# Side-chain replacements in a minibinder against a bacterial toxin 28 domain protein

The target was a bacterial toxin 28 domain-containing protein from the Terrabacteria group. Its site was a broad, mostly helical surface with many basic residues, several exposed aromatics and a hydrophobic patch.

Target sequence: MKNQQLVATKAVDKVDDVTNVNDPYNIAKQGGKHSGFYNEYAKKPDSQIRKGIESINKQISEHQKKIEAPQKFIPDFDNLDPRQQKALPDKWQSGINRQSEQKTISSSAKLIS

Starting binder sequence: SEELKDAIVEDALQEMEDEAEKVEAFANEDSSESSSEEDEASRAALLSDYRQDIQEEFDEFVMEFRPSS

In silico complex, binder last:
Amino acid sequence: MKNQQLVATKAVDKVDDVTNVNDPYNIAKQGGKHSGFYNEYAKKPDSQIRKGIESINKQISEHQKKIEAPQKFIPDFDNLDPRQQKALPDKWQSGINRQSEQKTISSSAKLIS
Amino acid sequence: SEELKDAIVEDALQEMEDEAEKVEAFANEDSSESSSEEDEASRAALLSDYRQDIQEEFDEFVMEFRPSS
Repeated sequence: MKNQQLVATKAVDKVDDVTNVNDPYNIAKQGGKHSGFYNEYAKKPDSQIRKGIESINKQISEHQKKIEAPQKFIPDFDNLDPRQQKALPDKWQSGINRQSEQKTISSSAKLIS
Repeated sequence: SEELKDAIVEDALQEMEDEAEKVEAFANEDSSESSSEEDEASRAALLSDYRQDIQEEFDEFVMEFRPSS
């Protein structure tokens, strides 16, 4: 019983799982965001999908490095005001999010088939 | 300076366009020159999704990076 109070701090007891529809793979497969990416990748052989995942991983890594040490990539980063210093990492993070969704789609399309 | 801010904004746009080009190049890696209407439509949809995402993210970035202050 006391475990439930600790878990219930989210104000939602327990979400029954019909609500998994947020999955990037299902969204793309149903014609939503990234649907064009899904359609192209679903046609590719496994070897091409693996190369695409590798490319995505490299791009994500590059963005992560920029987030970790922006002054290495933007020489005048320290001259920006705080809003600008936030906006650049936020942009890089959005790229990571987009790339991560595409990676999930690529991985799921092959594992399911 | 204004030139620095313009260079940073242009670099951000170039990075996003480079990302889109890599995705398109990957989709065409096994390119036979034969292309069906379905394949062309699928590639156009891929690029349209990317351009819409890029445009929205770029607009949001510009609003945060160059606020009217």

The 69-residue binder lay across this site with two helices. Each variant was made from the best design so far, called the baseline, and compared with it. All structures and outcomes came from prediction rather than measurement, and real binding may differ.

## E19H

E19H rendered the binder less potent at binding the target in the prediction. In the first helix, E19 had formed a salt bridge with target R98 and a hydrogen bond with Q99. With histidine, the model could not place the binder reliably, possibly because a mostly neutral ring could not substitute for the carboxylate.

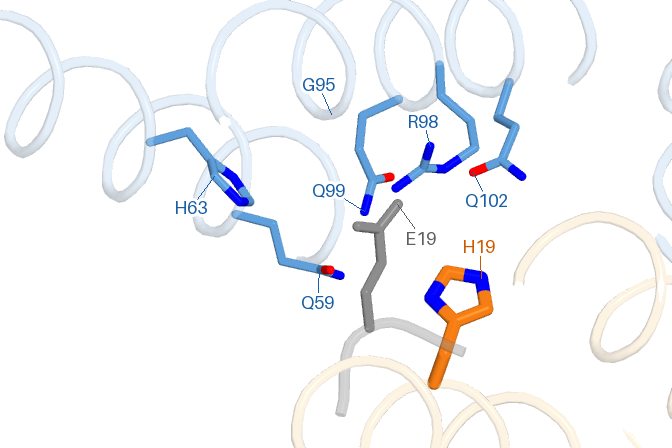
E19H, laid onto the earlier pose, near target R98 and Q99; close-ups show old side chains in gray, new ones in orange and target residues in blue. These views use one predicted model apiece and draw its polar contacts as dashes; the text goes by what most predictions agree on, which may be fewer bonds.

## K22R

The K22R variant gained predicted affinity and became the baseline. This first-helix lysine had rested against target Q59. Arginine kept that contact, reached S55 and I56, and hydrogen-bonded to Q59 and Q102. Its broad guanidinium group probably suited the glutamine amides better than a single amine did.

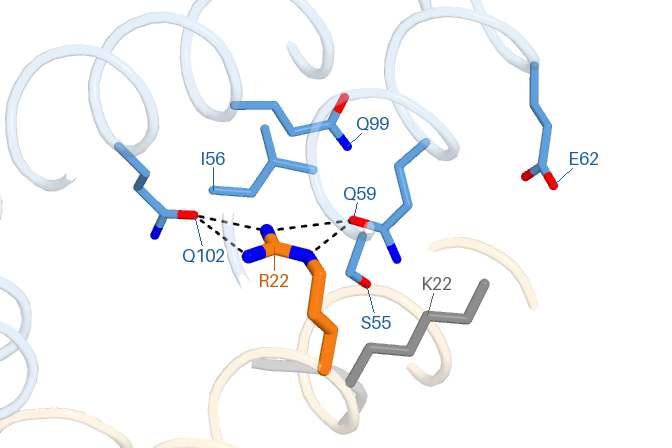
K22R with target S55, I56, Q59 and Q102.

## E19Y, R22F and A27R

For binding the target, E19Y, R22F and A27R together presumably made the binder far inferior to the baseline. No dependable pose emerged. The aromatics removed the acid paired with target R98 and the donor to Q59 and Q102, while A27R put a positive charge near target K44. Any of these could have contributed.

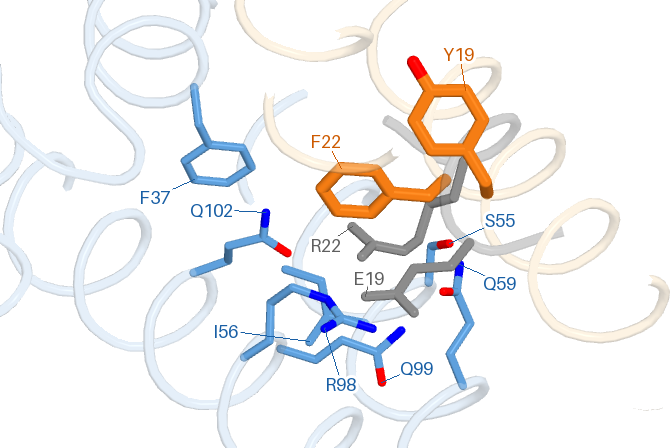
R22F and E19Y with target Q59, R98, Q99 and Q102.

## E15P, E57L and F65R

Put simply, E15P, E57L and F65R were predicted to make the binder stick much less tightly. The complex became too uncertain to read. E15 had paired with target K66 and K91, E57 with R98, and F65 had covered L80 and L88. The set removed acids, put a charge at a hydrophobic patch and introduced a helix-disrupting proline, so the causes could not be separated.

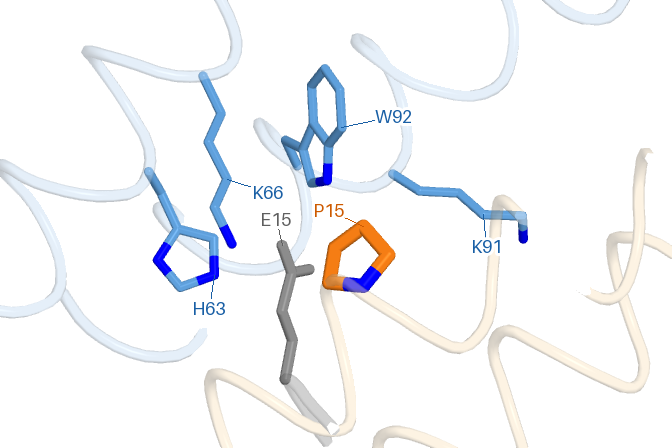
E15P with target H63, K66, K91 and W92.

## L46F

L46F rendered the binder more potent in the model and was carried forward. Like leucine, this second-helix phenylalanine lay against target G36, F37 and E40, although binder S42 lost its hydrogen bond to E40. A flat ring may have fitted better over the backbone exposed at the glycine.

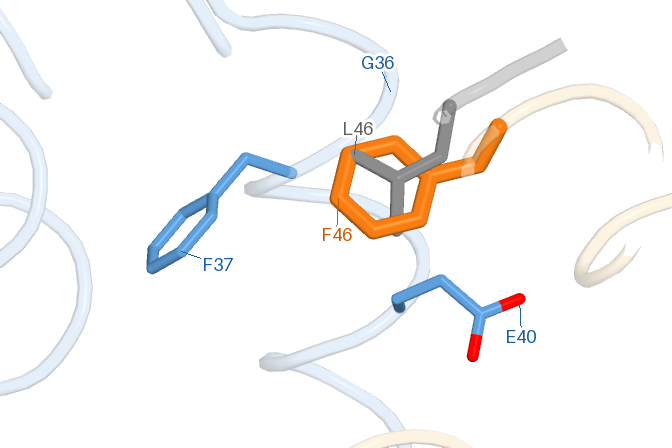
L46F with target G36, F37 and E40.

## F46H and D53L

The F46H and D53L variant gained computed affinity and became the baseline. Histidine stayed against target G36 and F37 and added a hydrogen bond to the F37 backbone. Further along the second helix, D53 had lacked a lasting partner, whereas leucine leaned on target R98, plausibly along its aliphatic stem. This comparison did not separate the two contributions.

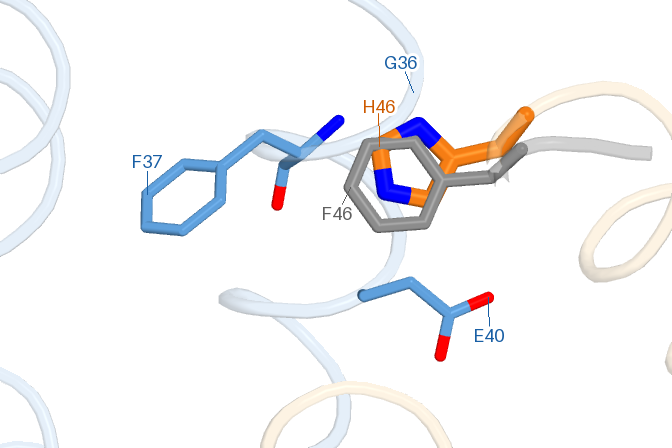
F46H with target G36, F37 and E40.

## L4R, V23E and D49E

In terms of binding, L4R, V23E and D49E presumably made the binder superior to the baseline, and all were kept. Near the N-terminus, arginine added a salt bridge to the contact leucine had made with target D76. V23 had only grazed target Q102, while E23 hydrogen-bonded to Y41.

D49 had been unengaged, but the longer E49 hydrogen-bonded to the target backbone from H34 through F37. This stretch begins a helix, where free backbone NH groups generally welcome a carboxylate. No replacement could be credited alone.

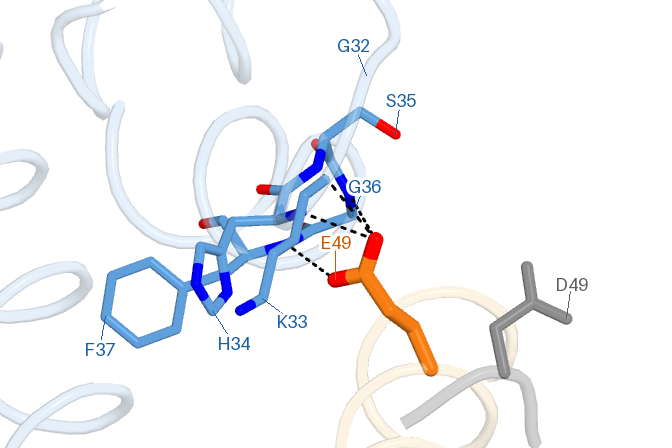
D49E with target H34, S35, G36 and F37.

## H46F

H46F was predicted to make this binder stick much less tightly. Both rings lay against target G36, F37 and E40; elsewhere, binder E23 stopped packing against Y41 and binder Y50 gained a hydrogen bond to R98. These shifts did not explain so large a drop. Phenylalanine had improved on leucine earlier, but histidine's smaller, polar ring may have suited this setting better.

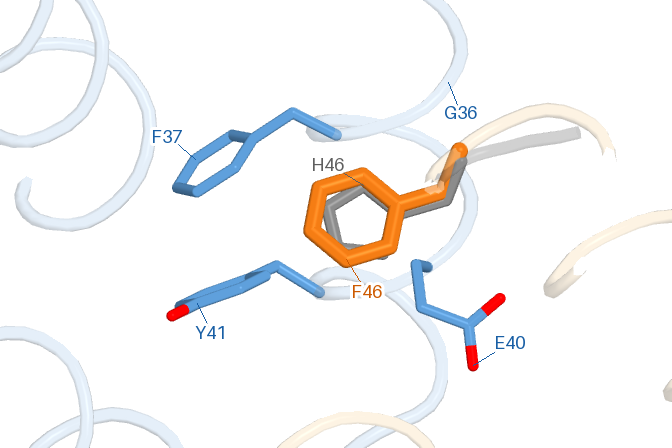
H46F with target G36, F37, E40 and Y41.

## R4D, E15D and Y50A

R4D, E15D and Y50A rendered the binder far less potent in the prediction. D4 faced target D76 with a like charge in place of a salt bridge. The shorter D15 gave up target K66 and K91 for a hydrogen bond to H63, and A50 lost tyrosine's faint contact with R98 and Q102. The lost charge pairs were plausible causes, though neither was tested alone.

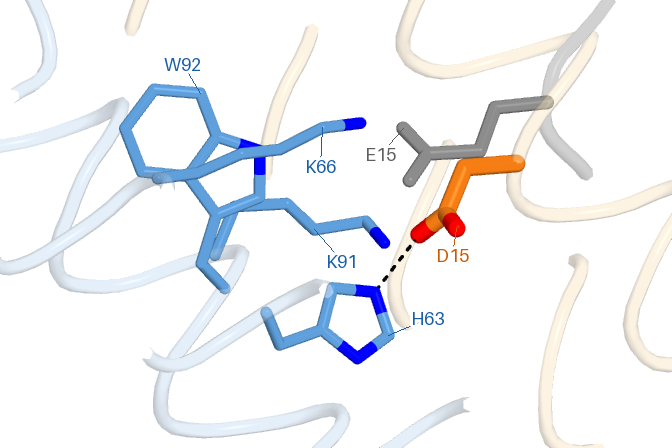
E15D with target H63, K66, K91 and W92.

## F26D, D39K and E57Q

The F26D, D39K and E57Q variant lost much of its predicted affinity. Late in the first helix, F26 had nestled among target Y41, K44, Q48, K51 and G52; aspartate engaged S55 instead. K39 found no stable partner where D39 had brushed target K43. Q57 hydrogen-bonded to target S94 and R98 but could not keep the salt bridge. Lost packing and lost charge pairing may both have mattered.

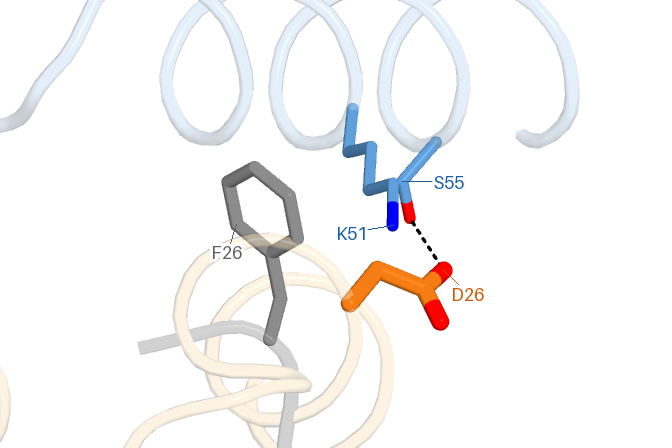
F26D with target K51 and S55, the old binder laid onto the new pose.

## F26N, E29D and H46Y

As a binding partner, the design with F26N, E29D and H46Y was presumably far inferior to the baseline. N26 only skimmed the surface phenylalanine had covered. D29 preserved the salt bridge to target K51, and Y46 kept histidine's neighbors, but binder E49 lost part of its hold on the target backbone. Either the missing ring at 26 or the larger one at 46 could have been costly.

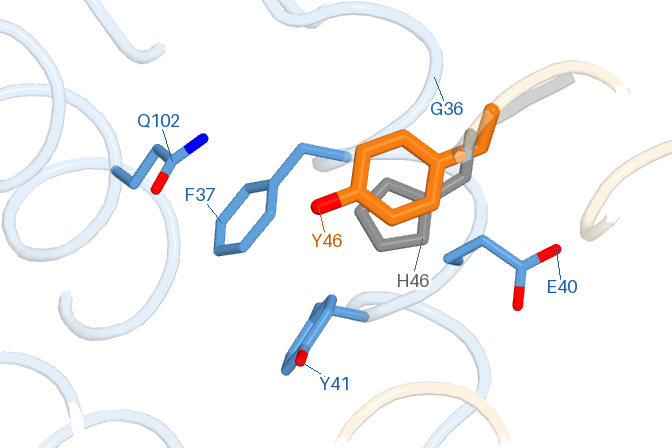
H46Y with target G36, F37, E40 and Y41.

## S42R and H46F

In plain terms, S42R with H46F was expected to leave the binder sticking about as tightly as before, and the baseline stayed. Serine had hydrogen-bonded to target E40; arginine formed a salt bridge with it and also touched N39 and K43. F46 kept histidine's partners. Since H46F alone had fared much worse, R42 appeared to compensate, perhaps through its charge pair.

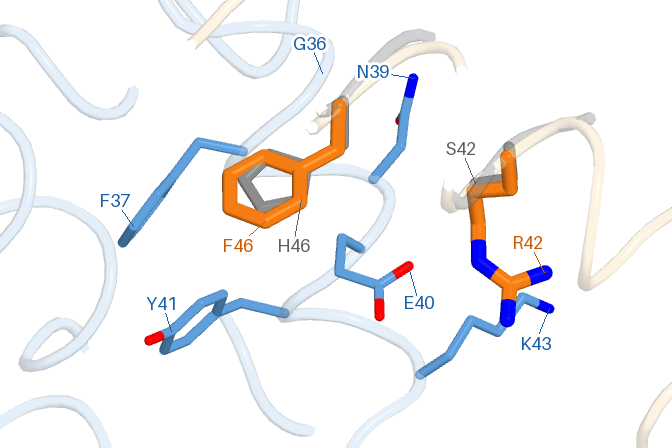
H46F and S42R with target G36, F37, N39, E40 and K43.

## E21R

E21R rendered the binder neither more nor less potent in the model and was not kept. Neither side chain at this first-helix position had a steady target partner, which probably explained why reversing the charge mattered so little.

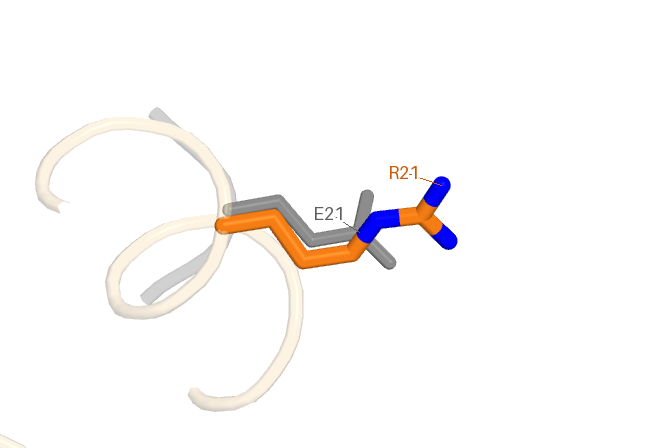
E21R, with no target residue close enough to draw.

## Y50Q

The Y50Q variant lost predicted affinity. In the second helix, tyrosine had made only marginal contact with target R98 and Q102. Glutamine formed a hydrogen bond to Q102, while binder F26 lost contact with Q48. The new bond evidently did not make up for the ring, which may have filled space or supported neighboring side chains.

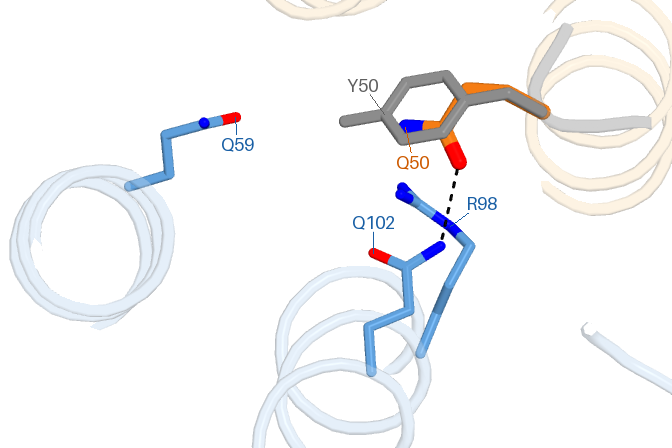
Y50Q with target Q59, R98 and Q102.

## F26K

For target binding, F26K presumably made the binder inferior to the baseline. Lysine only grazed target Y41 and G52, and binder E29 lost its salt bridge to K51. As with aspartate and asparagine, a polar side chain failed to reproduce the ring's packing, suggesting that this recess favored nonpolar bulk.

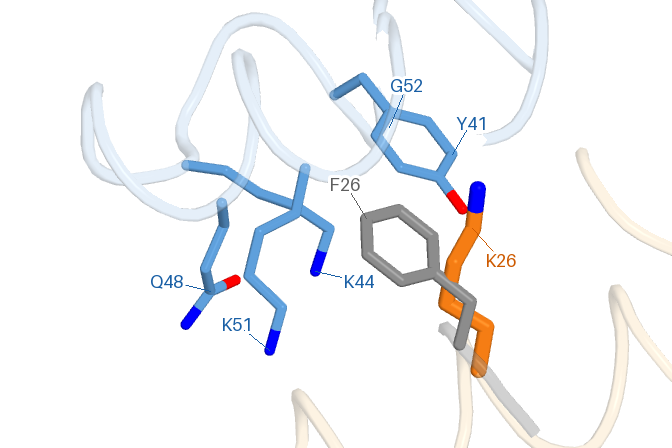
F26K with target Y41, K44, Q48, K51 and G52.

## S68A

Simply put, S68A was predicted to leave the binder sticking much as before, and it was not adopted. In the C-terminal tail, neither serine nor alanine engaged the target consistently, so the hydroxyl seemed dispensable.

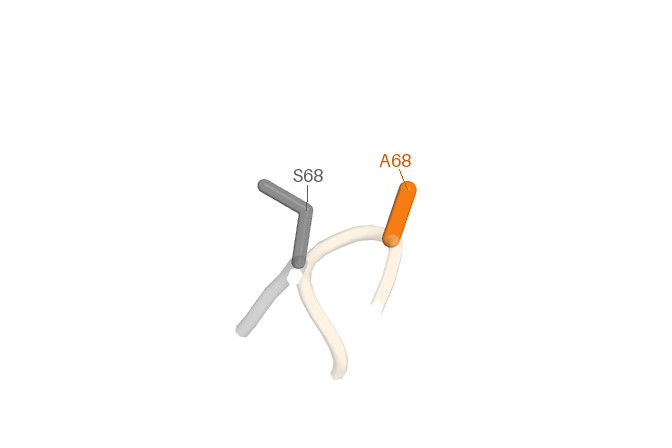
S68A, with no target residue near enough to be shown.

## S42G

S42G left the binder's computed potency about the same, and serine was retained. Glycine gave up the hydrogen bond to target E40 and kept only a slight contact, suggesting that this bond contributed little.

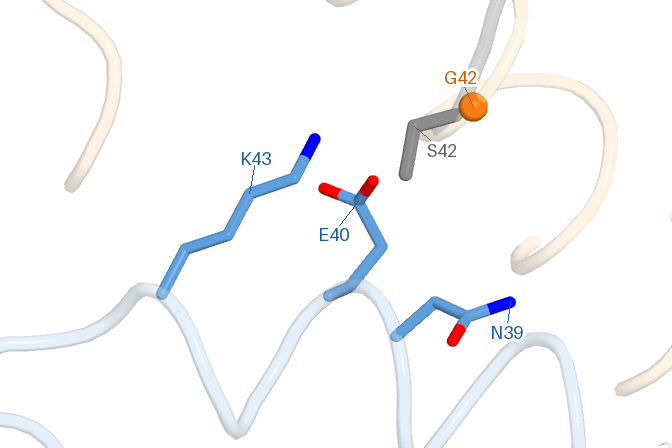
S42G with target N39, E40 and K43.

## Y50D

The Y50D variant suffered a large loss of predicted affinity. The model no longer settled on a pose, even though target R98 offered a nearby opposite charge. Tyrosine's sparse contacts did not explain this, but the results with glutamine and, less directly, alanine were also consistent with a need for bulk.

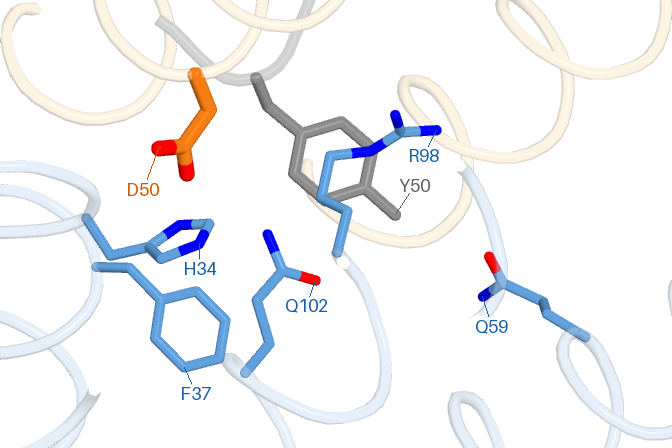
Y50D with target H34, F37, R98 and Q102.

## E57L

In binding terms, E57L presumably made the binder far inferior to the baseline. This second-helix glutamate had rested against target S94 and R98 and formed a salt bridge with the arginine. Leucine yielded no trustworthy pose. Both earlier combinations that neutralized this position had also fared badly, pointing to a need for the negative charge.

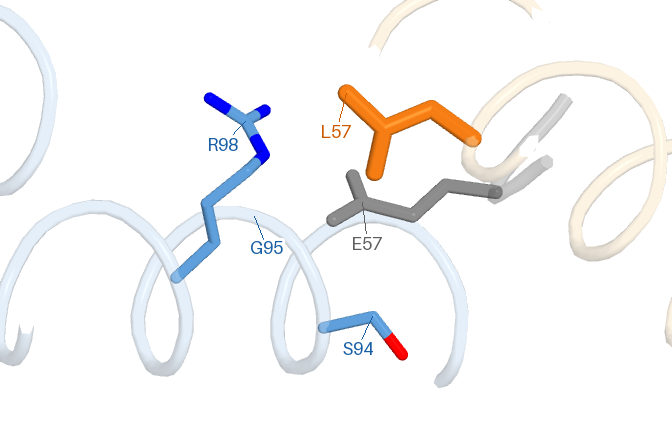
E57L, laid onto the earlier pose, with target S94, G95 and R98.

## The final design and what the target favored

The best design was the baseline established by L4R, V23E and D49E, which also carried K22R, L46H and D53L. It was predicted to bind far better than the start, with a confidently modelled interface.

Final binder sequence: SEERKDAIVEDALQEMEDEAEREEAFANEDSSESSSEEDEASRAAHLSEYRQLIQEEFDEFVMEFRPSS

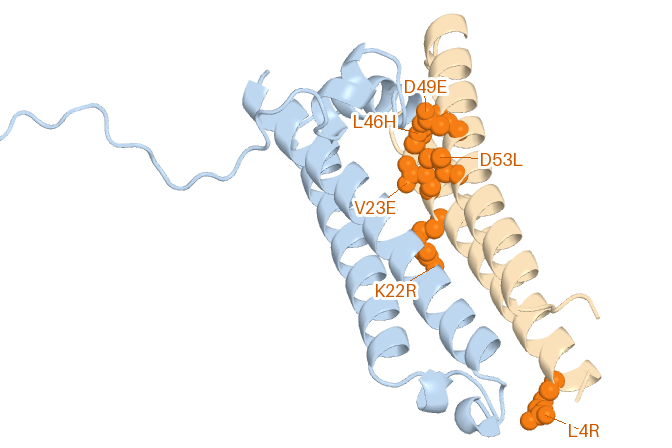
The final complex, with the target in pale blue, the binder in pale orange and side chains that differ from the start as orange spheres.

The predictions favored glutamates at binder positions 19 and 57, both paired with target R98, and nonpolar packing from binder F26 beside target Y41 and G52. They also favored histidine at 46, against target G36 and F37, and tyrosine at 50 despite its light contact. Arginine at 22 improved on lysine, although it was no longer among the main contacts in the final model.

Other preferences rested on combined replacements: R4 facing target D76, E15 reaching K66 and K91, E23 bonding to Y41, E49 meeting the backbone from H34 to F37, and L53 against R98. Binder I8, F61 and F65 covered the hydrophobic patch around target L88, but none was tested alone.

Binder positions 21, 42 and 68 tolerated the replacements tried. The predictions argued against neutralizing the acids beside target R98, putting polar side chains at 26, shrinking Y50, or replacing H46 with a larger ring without a compensating change.